Mutating a nanobody against a Caulobacter copper-binding protein

The target was a copper-binding protein, or possibly one domain of it, from an unclassified Caulobacter.

Target sequence: MRAPLPFAALAAFLALSPPAVSAQAQGGEWSSAQTIEIQLSNYKFEPNTITMRRGQPYRLHLVSTGDHSFSSPKFFAAAQIAPQDAAMVTGGKIEVDKGAPRDVLLIPQQVGTYEFHCTHFMHAPMGMSGHITVQ

Starting nanobody sequence (numbered sequentially, as is the target): DVQLVESGGGLVQAGGSLGLSCAASGTISTPVIAGWYRQAPGKQREMVATSASDGYTLYADSAKGRFTISRDNAKNTVYLQMNSLKPEDTAVYYCNYRMFDSSDNLRDYWGQGTQVTVSS

Computed backbone of the complex, before any changes:
Amino acid sequence: MRAPLPFAALAAFLALSPPAVSAQAQGGEWSSAQTIEIQLSNYKFEPNTITMRRGQPYRLHLVSTGDHSFSSPKFFAAAQIAPQDAAMVTGGKIEVDKGAPRDVLLIPQQVGTYEFHCTHFMHAPMGMSGHITVQ
Amino acid sequence: DVQLVESGGGLVQAGGSLGLSCAASGTISTPVIAGWYRQAPGKQREMVATSASDGYTLYADSAKGRFTISRDNAKNTVYLQMNSLKPEDTAVYYCNYRMFDSSDNLRDYWGQGTQVTVSS
């Protein structure tokens, strides 16, 4: 009668997530993080339009079929990034390699609309960009 | 260039209060975020309180209700009022300014830190 942890689809998480996931249980404000998944592929982010609420915690889950990046220096500047994830966001950019998903815990702290794009050669001019609106 | 200087740390008994200040000097643009972090021995640096340029604040759960961040933009100074201090608040406290430089590069500036020690 206990909800069986075959919702331990958790096992599928462990196949994709490193043990560092267990460290997230230590931050109270991070425990309520809502997941936003963005898929990166050649010349495309899906979704490419994202809405967030200021002061709410999010887990940005980036999954890529190739080698791409998620660059949004002004967005990351205006967000509190969990200390354990800060090194991943170097220069306001996250590298997302094929088969190596990335997770960044953050709380947007300033209202605005922030552009993001891939920094790999020619990807942004070919349309690999999007926007985050923080309201 | 930009330098941050913290002051106000010290030794205080549990239940007491301290006010920290962090003055920024040099050529300063308005920071996107200014705030206070702390690091206790053997632990990672953690956020305590941050303030966005429009005055919106975030607090760590451990600080809510006891600590208050404030800013004086005319003096390029950020403050942390800490009340009802507990021994677990013992740490080195660092201020941080996050801003874009004149080349539009994101920069984090950190102070040298000020020790806060709360005795039981």

All structures and all effects of mutations described here were predicted by computer rather than measured.

With I33L in CDR1, the binder's predicted engagement with the target was enhanced. Isoleucine had rested against target A78, A79 and Q109, whereas leucine kept only Q109. Binder R98 also moved a hydrogen bond from the backbone of target F76 to that of A77. Leucine branches farther from the main chain and may have let its neighbors settle better, but the contacts did not clearly explain the gain. This variant replaced the starting design as the reference.

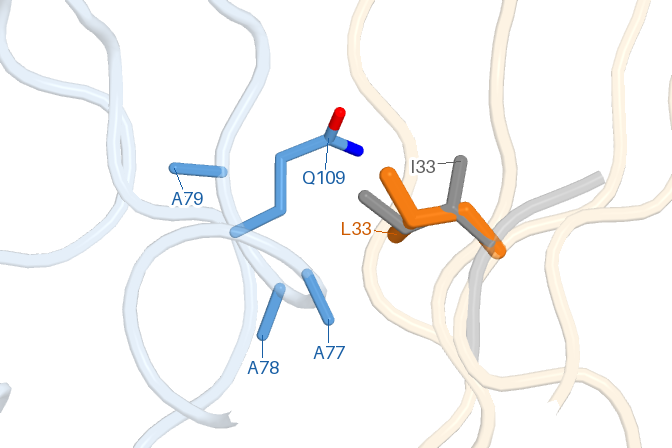
I33L near target A77, A78, A79 and Q109, with the old side chain in gray, the new one in orange and target residues in blue. The close-ups each come from a single predicted structure, whose polar contacts are dashed; only those that persist from model to model count as bonds in the text.

With Y56K in CDR2, the binder appeared to bind far less tightly in the model. The tyrosine had lain against target R54, G55 and Q109, and with lysine no reliable binding arrangement emerged. A flat ring can cover an arginine side chain and the exposed backbone of a glycine. Lysine probably lacked the breadth to do so, and it also brought positive charge toward R54. The reference kept Y56.

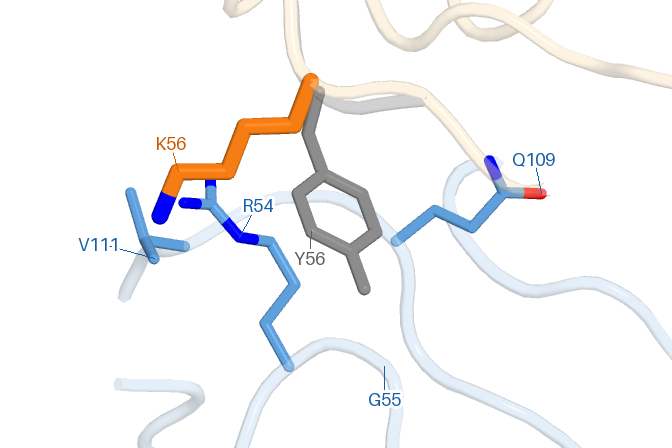
Y56K overlaid on the reference pose, beside target R54, G55, Q109 and V111.

Carrying R98E in CDR3, the binder formed a predicted interaction much weaker than that of the reference. The arginine had touched target A77 and hydrogen-bonded to the backbone of A77 and A79, where a helix gives way to a strand. Glutamate instead formed a salt bridge with target K74, in a different pose. Arginine can donate hydrogen bonds to backbone carbonyls and glutamate cannot, so the new charge pair seemed a poor exchange for that anchor. The mutation was dropped.

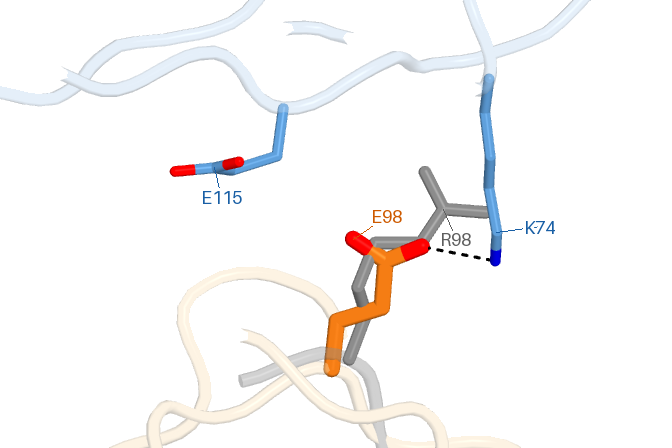
R98E with target K74 and E115, showing the reference binder overlaid on the variant's pose.

Y56L in CDR2 was a probable large impairment. As with lysine, the model could not place the binder with confidence. Leucine is uncharged, so repulsion from target R54 could not account for both results. The likelier common cause was the loss of tyrosine's broad ring, perhaps along with its hydroxyl, over target R54, G55 and Q109. The reference was unchanged.

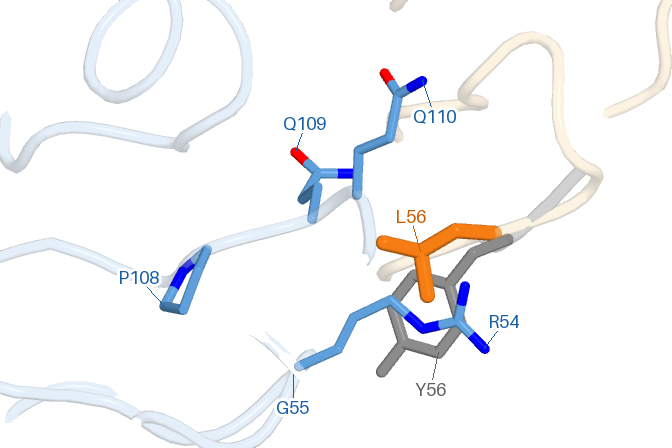
Y56L overlaid on the reference pose, near target R54, G55 and Q109.

When the binder took on T57A/L106Y, its expected engagement with the target was enhanced. In CDR2, T57 had made no lasting contact, and alanine only grazed target Q109. In CDR3, L106 had touched just target A77, while tyrosine spread across P73, F76 and A77. The pose shifted, and binder framework residue Y37 lost its hydrogen bond to target Q80. An aromatic ring plausibly suited this largely nonpolar stretch of helix, but neither mutation was tested alone, so the gain belonged to the pair. Both entered the reference.

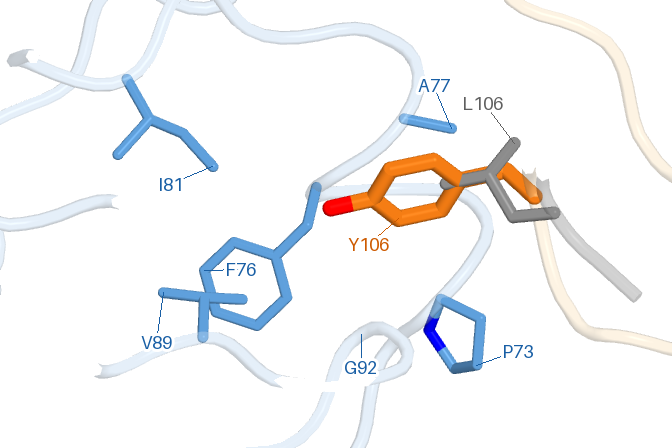
L106Y among target P73, F76, A77 and I81, with the previous reference overlaid on the variant's pose.

With N105L in CDR3, the modelled binder appeared to bind about as tightly as before. The asparagine had no consistent partner on the target, while leucine reached target G91 as the pose shifted. A glycine in a loop offers little surface to bury, which may be why the added contact brought no clear benefit. N105 was retained.

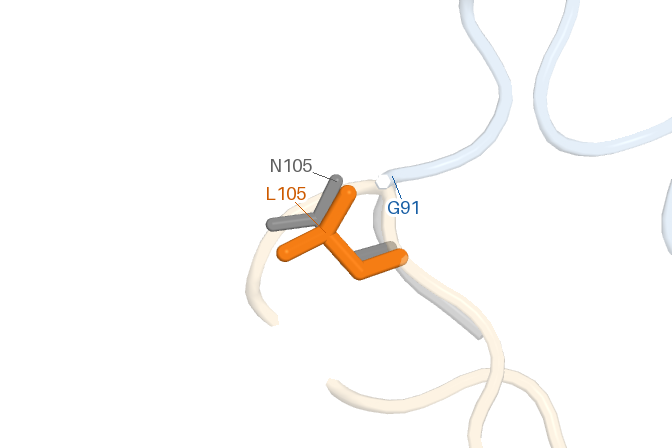
N105L beside target G91.

Carrying F100W in CDR3, the binder formed a computed interaction that roughly matched that of the reference. Tryptophan lay against target K74 and A77, just as phenylalanine had. The pose moved, and binder Y37 regained its hydrogen bond to target Q80, to no net advantage. This face of the helix apparently had room for a larger ring but nothing more for it to grip. The reference kept F100.

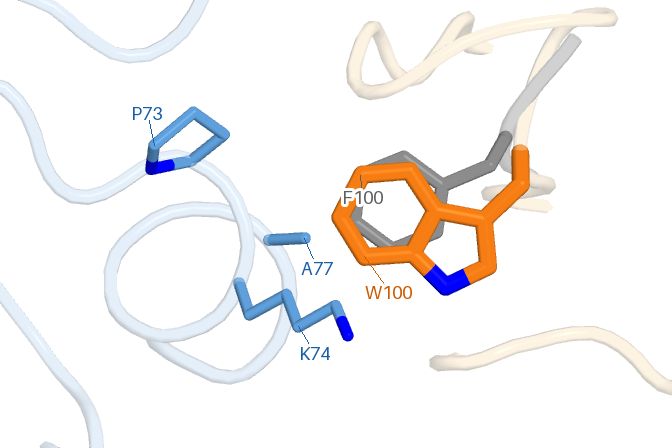
F100W near target P73, K74 and A77, with the reference binder overlaid on the variant's pose.

S29P/S53E was a probable improvement. Position 29 in CDR1 had no stable target contact as either serine or proline. In CDR2, S53 had hydrogen-bonded to target Q110, which the glutamate merely brushed. The pose shifted, and binder T50 came to nestle against target Q80. Proline can stiffen a loop, and the new fit at Q80 may have helped, but the contacts of the mutated residues did not explain the gain, and neither could be credited separately. The pair was carried into the reference.

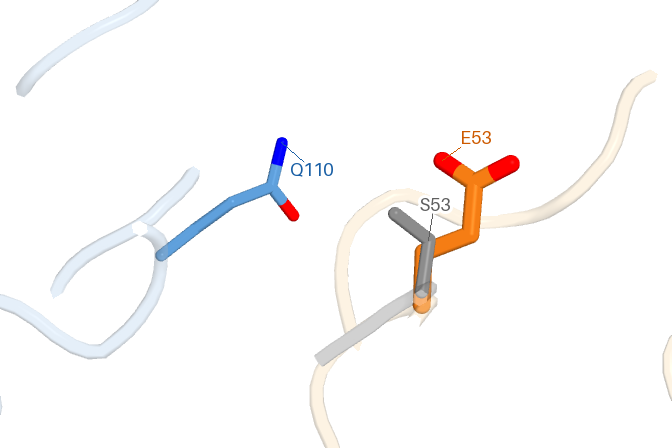
S53E beside target Q110.

When the binder took on V32Y in CDR1, its predicted engagement was impaired. Valine had sat against target A77 and A78, and tyrosine kept these contacts while extending to Q110. However, binder R98 lost its hydrogen bond to the backbone of target A79. The bulkier ring may have disturbed the close fit at the end of the helix, costing more than its extra reach provided. V32 stayed.

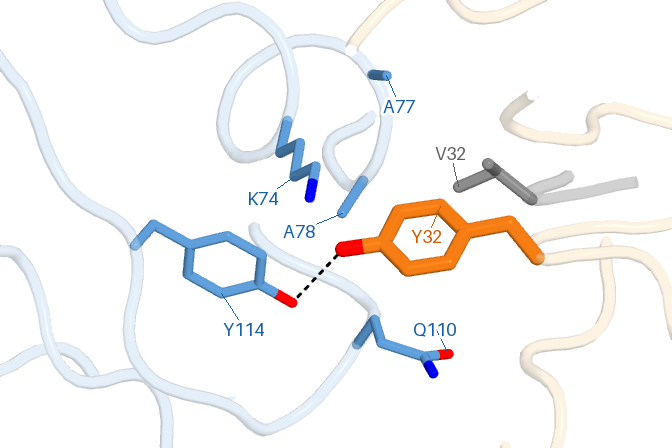
V32Y near target A77, A78 and Q110.

With T50M/F100Y, the binder appeared to bind less tightly in the prediction. In CDR2, the threonine had hydrogen-bonded to target Q80 and Q109. Methionine kept the contact with Q80 and a backbone hydrogen bond to Q109, but lost the side-chain bonds. In CDR3, the new tyrosine held on to target K74 and A77 and bonded to the K74 backbone, while giving up the contact F100 now made with P73. A small hydroxyl suits a site between glutamine amides, so its removal was a plausible cause, though F100Y could have contributed. Neither mutation was kept.

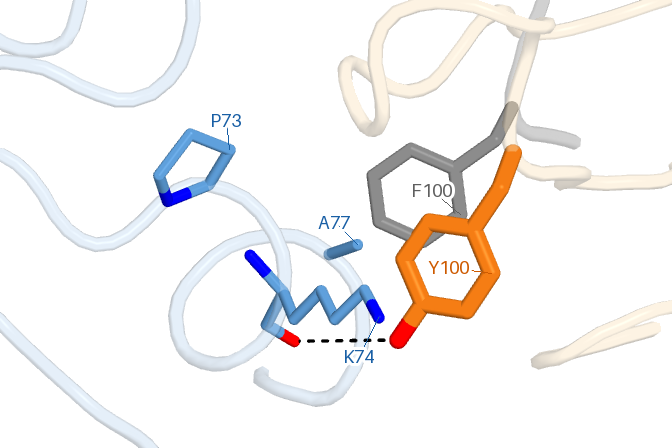
F100Y near target P73, K74 and A77.

Carrying Y56R in CDR2, the binder formed a modelled interaction far weaker than that of the reference. The tyrosine had covered target R54 and G55, with a backbone hydrogen bond to Q109, and arginine yielded no dependable pose. Although arginine has a flat tip that can stack, it is flexible and shares the charge of R54. Together with the lysine and leucine variants, this suggested that neither length nor hydrophobicity could stand in for the tyrosine ring. Y56 remained.

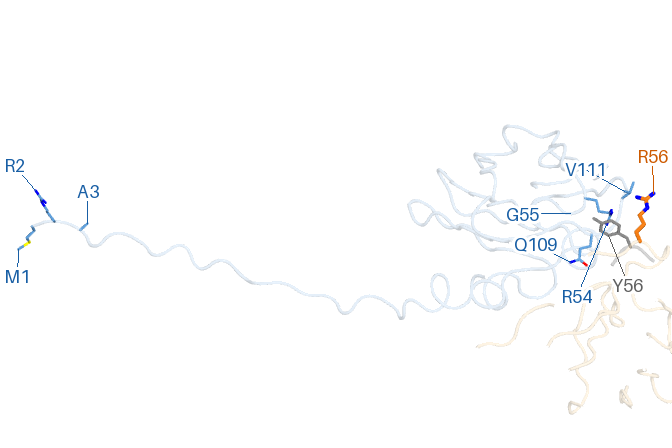
Y56R with target residues including R54, G55, Q109 and V111.

R98I/Y106G, both in CDR3, was a probable impairment. Isoleucine still touched target A77 but could not make arginine's hydrogen bonds to the A77 and A79 backbone. Glycine lost the ring's contact with target F76 and scarcely reached A77. In the shifted pose, binder V32 moved from target A78 to Q110, binder E53 formed a backbone hydrogen bond with Q110, and binder D104 met target K74, while binder T50 no longer lay against Q80. These new contacts apparently did not make up for a looser hold on the helix, though the loss could not be divided between the mutations. Both were discarded.

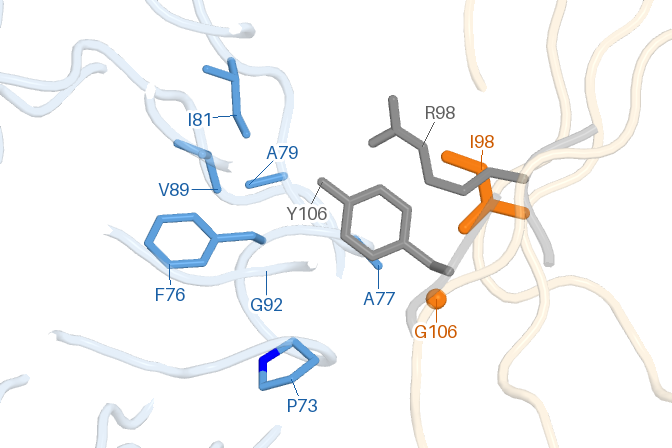
R98I and Y106G near target P73, F76, A77 and A79.

When the binder took on L33Y/Y56D, its expected engagement was severely impaired. In the reference, L33 in CDR1 sat between target A78 and Q109, and Y56 in CDR2 covered R54 and G55. The variant had no trustworthy pose from which to read new contacts. Aspartate might in principle have paired with target R54, but any such attraction did not rescue the complex. Since the earlier replacements of Y56 had been as damaging on their own, this result said little about tyrosine at position 33. The reference stood.

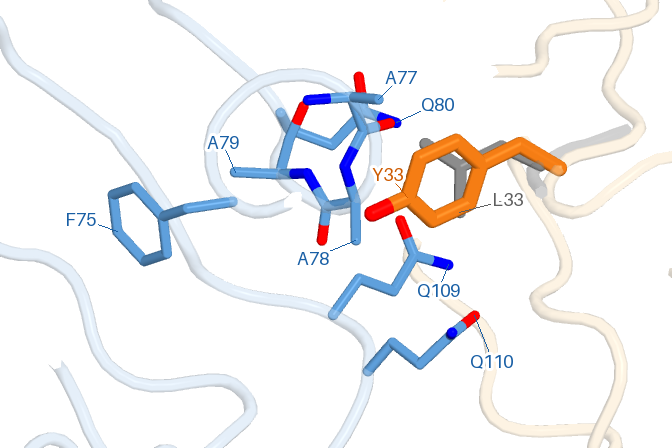
L33Y overlaid on the reference pose, near target A78, A79, Q80 and Q109.

With L33R/D104G, the binder appeared to bind less tightly in the model. In CDR1, arginine traded leucine's contacts with target A78 and Q109 for hydrogen bonds to Q80 and the A79 backbone. In CDR3, D104 had only skimmed target P73 and G91, and glycine skimmed P73 alone. As the pose shifted, binder T50 lost its hold on Q80 and binder R98 lost its bond to A79. The new arginine thus seemed to take partners from existing residues, although a more flexible CDR3 might also have mattered. The pair was not adopted.

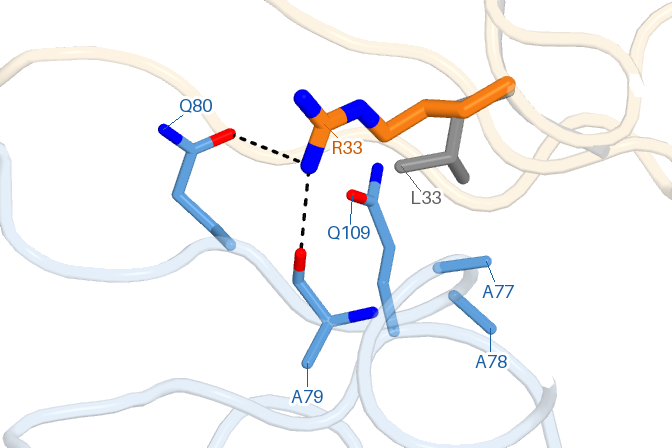
L33R near target A78, A79, Q80 and Q109.

Carrying S51E/L58I, both in CDR2, the binder formed a predicted interaction weaker than that of the reference. Position 51 was only marginally in contact with target Q109, as either serine or glutamate. L58 had spanned target Q80, I107 and Q109, but isoleucine no longer reached Q80, and the pose shifted. Leucine's shape may have better bridged these strand and loop residues, though the added charge at position 51 could not be excluded as a cause. Both mutations were left out.

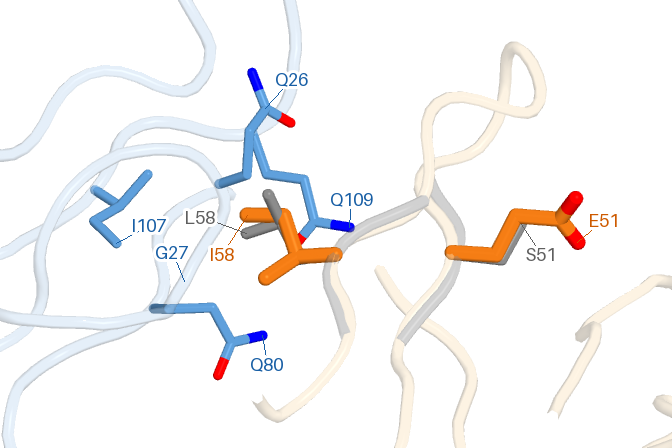
S51E and L58I near target Q80, I107 and Q109, with the reference binder overlaid on the variant's pose.

The best design overall was the last reference, S29P/I33L/S53E/T57A/L106Y. Its interface was modelled with confidence, and its predicted binding was far better than that of the starting nanobody.

Final sequence: DVQLVESGGGLVQAGGSLGLSCAASGTIPTPVLAGWYRQAPGKQREMVATSAEDGYALYADSAKGRFTISRDNAKNTVYLQMNSLKPEDTAVYYCNYRMFDSSDNYRDYWGQGTQVTVSS

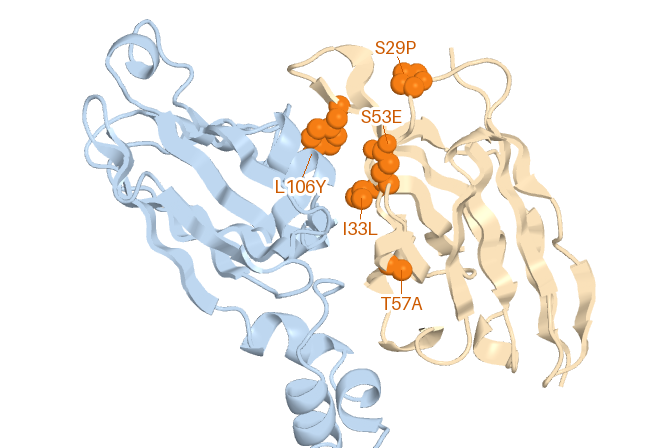
The final complex, with the target in pale blue, the binder in pale orange and the side chains that differ from the start as orange spheres.

The predictions favored a binder that held both the target's P73 to A78 helix and the neighboring surface formed by R54, G55, Q80, I107 and Q109. On the helix side, they favored arginine at binder position 98 to bond with the target's A77 and A79 backbone, compact valine at 32 and leucine at 33. Aromatic rings at binder 100 and 106 covered the helix, with tryptophan tolerated at 100 and tyrosine at 106 supported only by paired mutations. On the other side, the clearest preference was for tyrosine at binder 56, beside the salt bridge from binder D54 to target R54. The best design also kept a small hydroxyl side chain at binder 50 for target Q80 and Q109, and leucine at binder 58 across Q80, I107 and Q109.

The predictions argued most strongly against replacing binder Y56 with a charged or aliphatic residue, or reversing the charge of binder R98. They also disfavored a bulky ring at binder 32 and variants that loosened the hold on target A79 or Q80. Extra contacts at the edge, such as with target G91 or Q110, brought no predicted gain in themselves.